Designing a minibinder against a bacterial dodecin domain-containing protein

A lone tryptophan sits on a helix of this bacterial dodecin domain-containing protein, beside a strand of mixed hydrophobic and polar residues. The binder for this site is an 80-residue minibinder.

Target: MPESVYKIVEVVGSSPDSWEKAAATAVKRASSSLRDLRIAQVVEQDIQIEAGEIRAYRTKLKLSFKMEE

Starting binder: DFTIRLKFEENDDGSRTVKIYRREDDDDDEELLFSQTIPKSELPDDDDLFYVKFIAEIDDDGVIIKPIDLNGDEKVFRFR

A model of the two together, with the target as the first chain:
């Protein structure tokens, strides 16, 4: 099996529109500054309610990307 | 003002647990509203390992969260 080292970070994306867009935002930001992003695992989602309306969707992701050796 | 939080856990025996909490903005405590553990024997194959889906809706009466299980059956939670 190939030997690899990867880094795991948690990020939270936010969107007024959906959990999917919140996740996409986090992945896009991480991909612009991290290389070889391999997996984004959803670990938490939340929704903030204000005055009977959805204020924000948030998606917390555990990101896994390969470090260059 | 409050937050609805969904937590997705993978247990040591391969089962999966989904939990839904409510937390008021000033409170450190979360109130557990729903918990379901799906045994590994009831989970789909690894290639189809997506399970519970959650839908959020808003109407004149408030916010609705609908967890949908692996059979497509839904449960409804309404928050004001």

All structures and outcomes here are computed predictions, untested by experiment.

The binder's first strand pairs with the target's, its Phe2, Ile4, Leu6 and Phe8 making backbone hydrogen bonds to target Ile49, Ile47, Gln45 and Val43 respectively. Binder Leu6 also rests against target Trp19, and binder Arg5 forms salt bridges with target Glu44 and Asp46. Each design adds binder substitutions to the running best, and they carry forward only where stated.

1. L6T+F8V+D25Y ranks far lower than the start, and no reliable complex is predicted. Binder Leu6 and Phe8 normally cover target Trp19 and the stretch from Val42 to Gln45, while binder Asp25 is in a loop with no stable contact. The shorter threonine and valine probably bury too little of that surface.

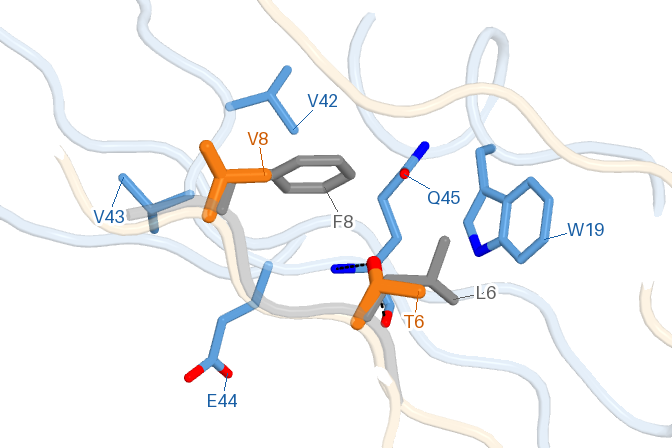
L6T+F8V near target Trp19 and Val42 to Gln45, with old side chains gray, new ones orange and target residues blue. Dashes in these pictures mark polar contacts in a single prediction; the text goes by what most predictions agree on, which may be fewer bonds.

2. F2A+R5Q+L6A+I58L is predicted to impair binding. The binder's placement becomes uncertain, so only the old contacts offer clues. The alanines remove side chains that lie against target Ile49 and Trp19, and glutamine lacks the charge that pairs with target Glu44 and Asp46. Any of these losses could contribute.

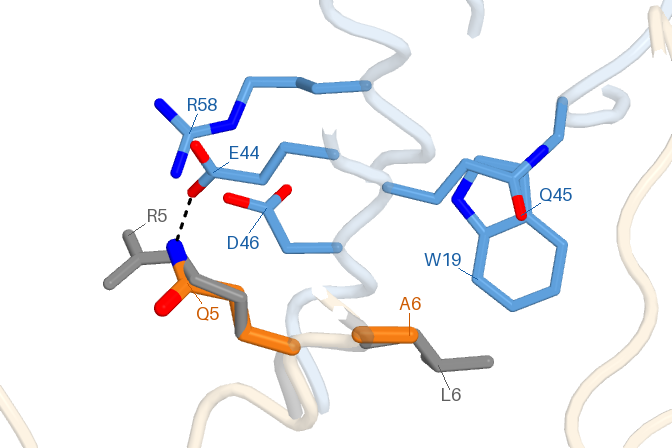
R5Q+L6A beside target Trp19, Glu44, Gln45, Asp46 and Arg58.

3. F2K+L6A+F8D scores far below the start, again without a dependable binding position. Charged side chains replace the rings that meet target Ile49, Val42 and Val43, and alanine offers target Trp19 little. Burying charge is costly, and the aspartate may also be repelled by target Glu44.

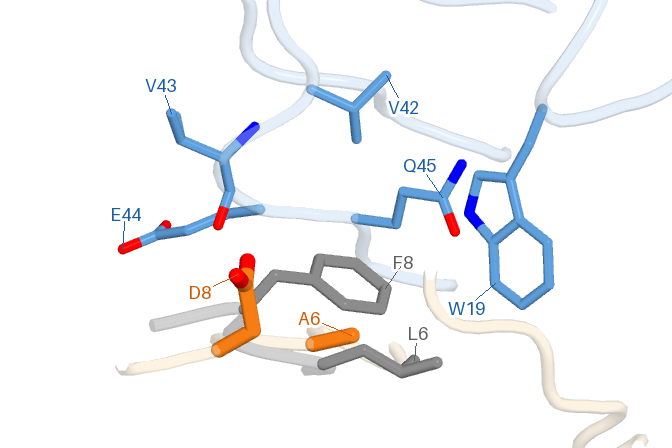
F8D+L6A laid onto the earlier design's pose, with target Trp19 and Val42 to Gln45.

4. I4M+D25S+F54L+I65V is expected to hurt, and its docking is uncertain. In the starting complex, binder Ile4 and Ile65 both touch target Ile47. A flexible methionine and a shorter valine might loosen that hydrophobic cluster, though the other substitutions cannot be excluded.

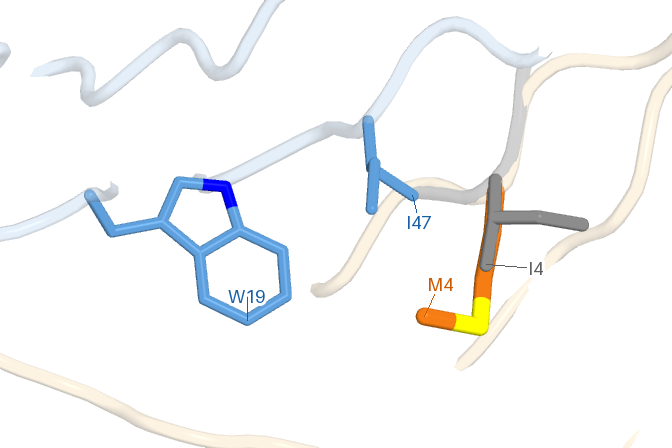
I4M with target Ile47 and Trp19.

5. F2Y+F8Y+F54A+P67L is predicted to bind far more tightly and becomes the running best. Binder Tyr8 keeps a ring against target Val42, Val43 and Gln45, gives up target Glu44 and adds a hydrogen bond to that glutamine. Binder Tyr2 stays on target Ile49. In the binder's fourth strand, Ala54 meets target Trp19, which phenylalanine only grazed, while binder Leu67 makes no lasting contact. The new bond and a closer fit at the tryptophan plausibly outweigh a lost salt bridge between binder Arg5 and target Asp46.

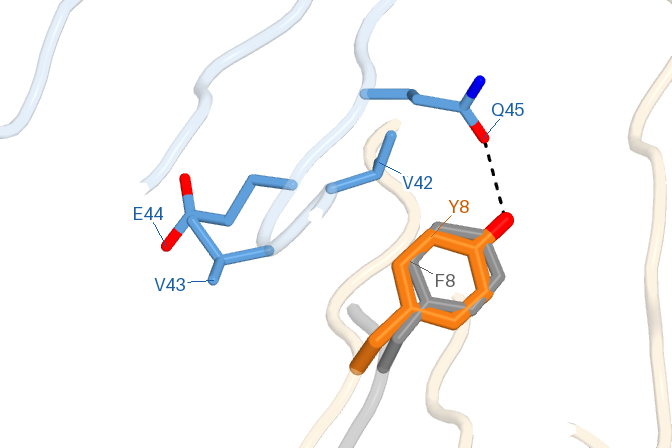
F8Y against target Val42, Val43, Glu44 and Gln45.

6. D1R+I4R+Y8S ranks far below the new running best and cannot be placed with confidence. Arginine is a poor match for target Ile47, the hydrophobic partner of binder Ile4. Serine retains a hydroxyl at binder position 8, but has neither tyrosine's reach nor its ring.

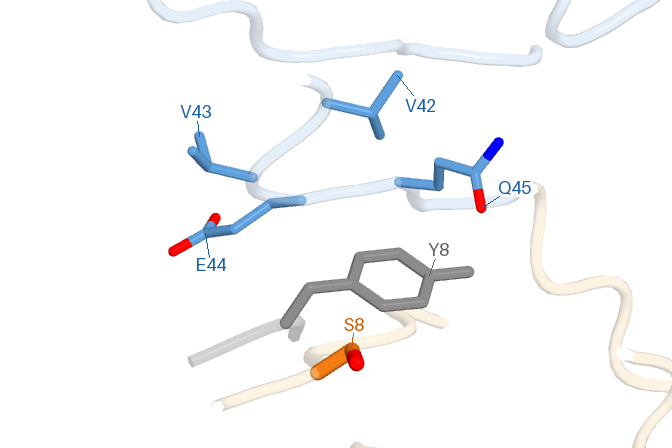
Y8S laid onto the earlier design's pose, with target Val42 to Gln45.

7. L6I+L33Q+I55K is predicted to improve binding, and all three substitutions carry forward. Like leucine, binder Ile6 touches target Trp19 and pairs with the backbone of target Gln45. Binder Gln33 stays off the interface, and Lys55 only brushes the tryptophan. Binder Arg5 regains its salt bridge to target Asp46, but the contacts at the substituted positions do not explain the gain.

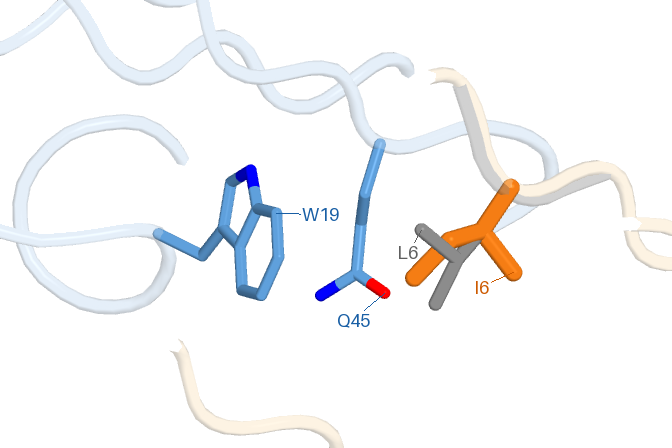
L6I next to target Trp19 and Gln45.

8. Y2I+D25M+A56V is predicted to bind far more weakly. Binder Ile2 preserves the contacts with target Ile49, and binder Met25 makes no stable contact. Binder Val56 meets target Ile47 and Tyr57 where alanine met Trp19, and the hydrogen bond from binder Glu10 to target Gln41 disappears. The extra bulk may disturb how the binder sits.

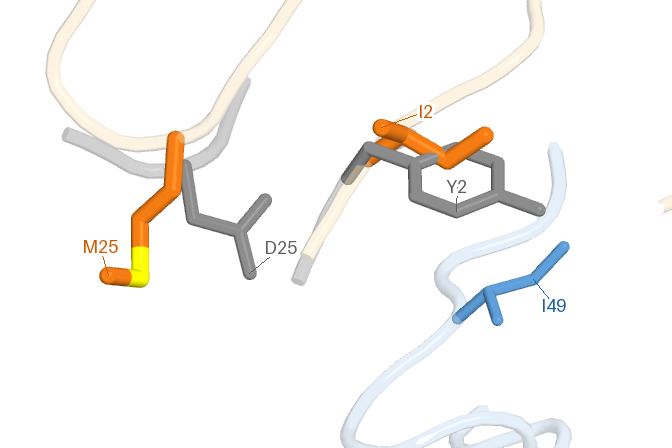
Y2I+D25M around target Ile49.

9. D1L+I4M+Y8H+I58W scores far below the running best, and the binder shifts. Its Met4 keeps the backbone bond to target Ile47 but loses the packing, and its His8 still hydrogen bonds to target Gln45 without lying against it. Binder Trp58 touches target Gly52 instead of Glu53 and Ile54. Keeping the strand's hydrogen bonds apparently cannot make up for poorer side-chain fit.

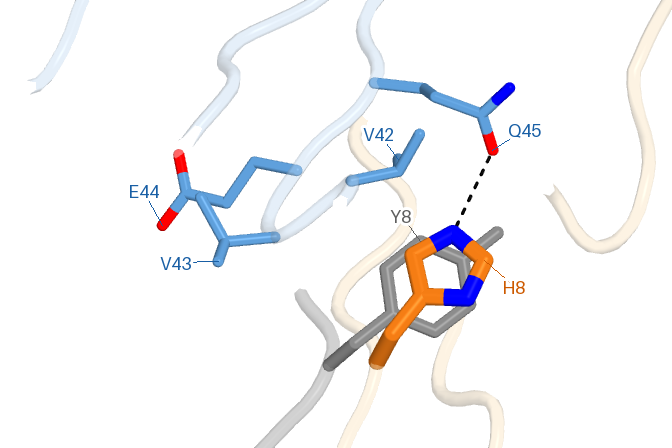
Y8H facing target Val42 to Gln45.

10. D1S+I6L+D48S ranks about level and is not kept. Binder Leu6 makes the same contacts as isoleucine with target Trp19 and Gln45, suggesting that either serves. Binder Ser1 removes a negative charge near target Glu50 but also loses a hydrogen bond to the backbone of target Ala51, effects that may cancel.

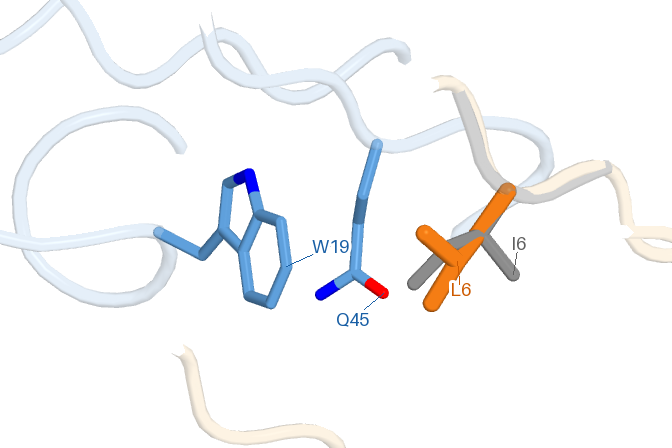
I6L alongside target Trp19 and Gln45.

11. D1Q+I4V+K53F+A56L is expected to hurt badly. Binder Val4 still contacts target Ile47, and binder Leu56 reaches target Ile47, Ile54 and Tyr57 as well as Trp19. However, binder Ile58 parts from target Glu53. As in design 8, a larger side chain at binder position 56 may crowd the interface, even though it touches more of the target.

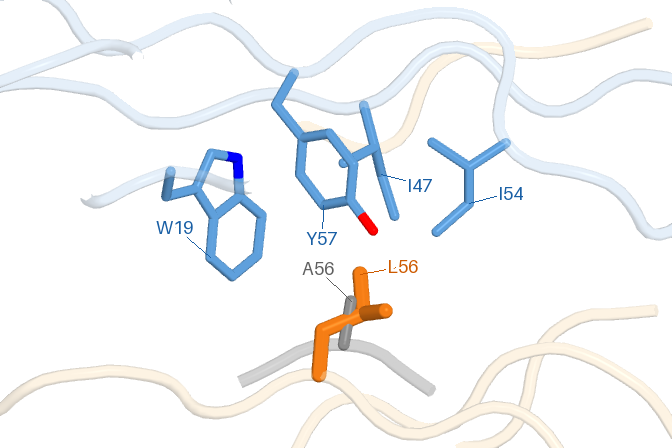
A56L among target Trp19, Ile47, Ile54 and Tyr57.

12. Y8K+K53L+A54F ranks far lower. Binder Lys8 retains only the backbone bond to target Val43, losing the ring's packing and the hydrogen bond to target Gln45. Binder Glu10 also lets go of target Gln41. Binder Phe54 does touch target Trp19 and Gln45, but its bulk could be part of the problem.

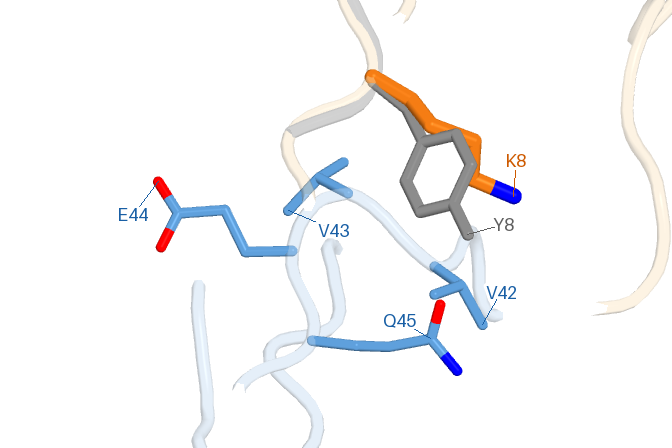
Y8K opposite target Val42 to Gln45.

13. Y2M+Y8F+R16A is predicted to impair binding greatly. Binder Phe8 packs as tyrosine does but cannot hydrogen bond to target Gln45, which suggests that the hydroxyl matters. The test is not clean: although binder Met2 stays on target Ile49 and binder Ala16 is off the interface, binder Asp1 loses its bond to target Ala51.

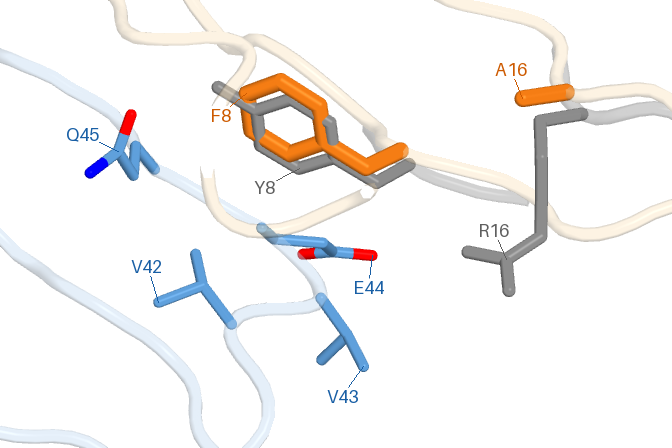
Y8F+R16A with target Val42 to Gln45.

14. Y2Q+T3H+I4L+I6L leaves predicted binding essentially unchanged, so the running best stands. Binder Gln2 holds on to target Ile49, binder His3 gains a hydrogen bond to target Asp46, and binder Leu4 spans target Ile47 and Ile49. The gains may offset the lost links from binder Arg5 to target Asp46 and from binder Glu10 to target Gln41.

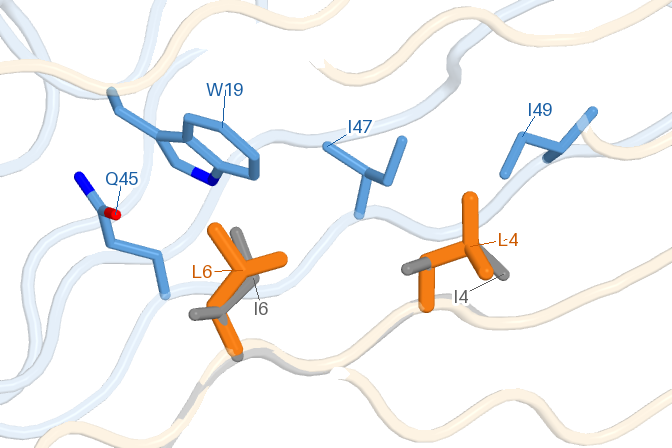
I6L+I4L along target Trp19, Gln45, Ile47 and Ile49.

15. With R5L+I6V+Y8E+E10N, the design scores far below the running best. Backbone pairing survives, but binder Leu5 cannot form salt bridges, Val6 falls short of target Trp19, and binder Glu8 loses tyrosine's side-chain contacts. Binder Asn10 hardly reaches target Gln41. The damage is probably spread along the strand.

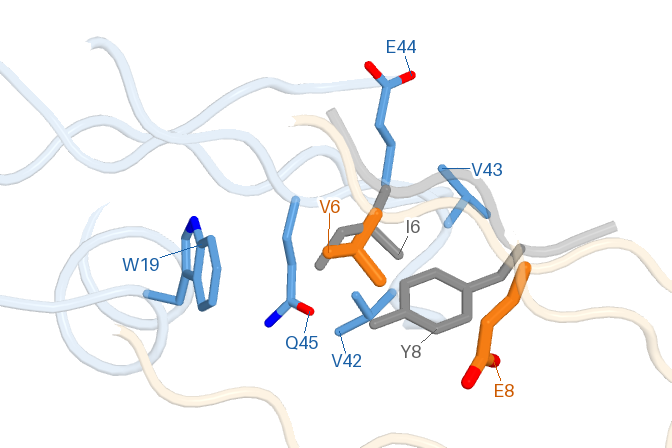
Y8E+I6V near target Trp19 and Val42 to Gln45.

16. K7I+K53E+I58V scores about the same and is set aside. Binder Ile7 lies against target Glu44 as lysine does, and binder Val58 keeps target Ile54 while losing target Glu53. Binder Glu53 brings like charge near target Glu20, and binder Arg5 loses its bridge to target Asp46, all without evident net cost.

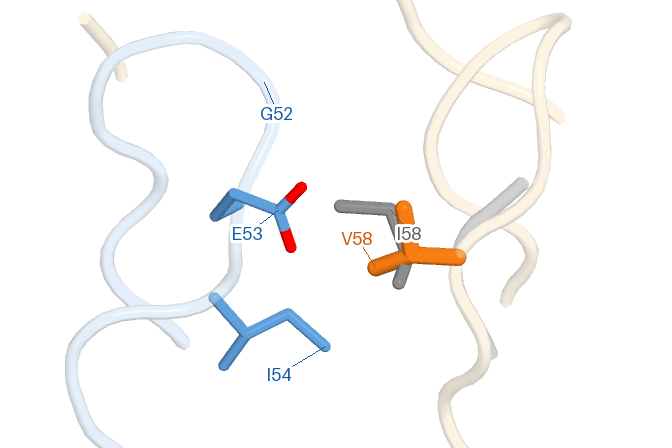
I58V by target Gly52, Glu53 and Ile54.

17. I6L+Y8M+K19E+A54F is predicted to bind much more weakly. Binder Met8 scarcely reaches target Val43, and even its backbone bond is gone. Binder Leu6 is tolerated elsewhere and binder Glu19 makes no stable contact, so the missing tyrosine is the likelier cause, perhaps together with the bulk of binder Phe54 against target Trp19.

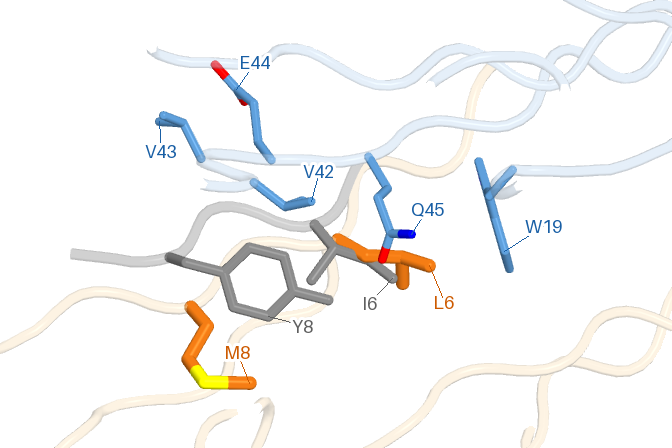
I6L+Y8M beside target Trp19 and Val42 to Gln45.

18. D1K+I58N+V63M ranks lower. Binder Lys1 forms no salt bridge with target Glu50 and loses the bond to target Ala51. Binder Asn58 trades packing against target Glu53 and Ile54 for a hydrogen bond to the backbone of target Gly52. Binder Met63 spreads over target Ile47, Ile49 and Ile54, apparently without compensating.

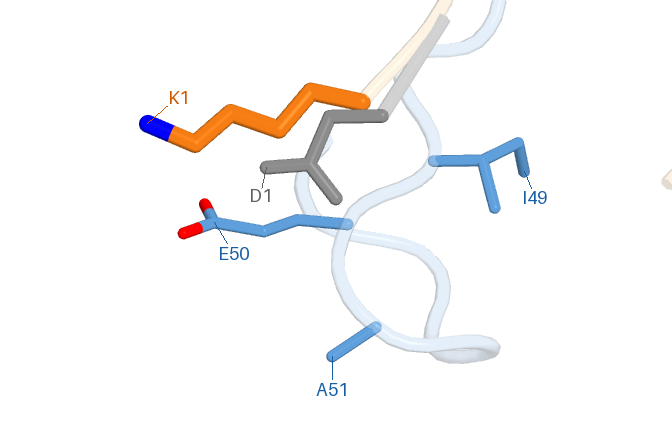
D1K near target Ile49, Glu50 and Ala51.

The overall best is design 7, which carries F2Y+L6I+F8Y+L33Q+F54A+I55K+P67L. It ranks far higher than the start, and its interface is predicted with confidence.

Final binder: DYTIRIKYEENDDGSRTVKIYRREDDDDDEELQFSQTIPKSELPDDDDLFYVKAKAEIDDDGVIIKLIDLNGDEKVFRFR

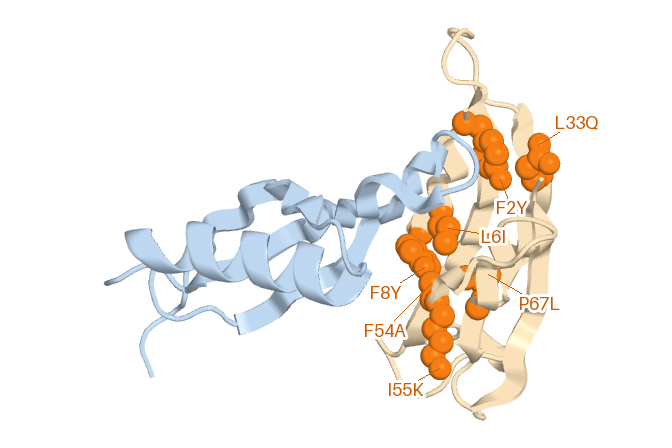
The whole final complex, with the target pale blue, the binder pale orange and side chains that differ from the start as orange spheres.

The predictions favor a binder strand paired with the target backbone from Val43 to Ile49, backed by well-fitted side chains. Since substitutions always come in groups, each preference is an inference. The clearest is tyrosine at binder position 8, with its ring on target Val42 and Val43 and a hydrogen bond to target Gln45. Every design that replaces it ranks far lower.

Binder positions 4 and 6 suit isoleucine or leucine, against target Ile47 and Trp19 respectively. Binder Tyr2 and Val63 cover target Ile49, although glutamine is tolerated at position 2 in one combination. Alanine is favored at binder positions 54 and 56, next to the tryptophan, and isoleucine or valine at binder position 58, against target Ile54. Binder Arg5 complements target Glu44, while its bridge to target Asp46 appears dispensable.

The predictions argue against shortening binder position 6, enlarging positions 54 and 56, or putting charge at positions 2, 4 and 8, where the target presents mostly hydrophobic surface.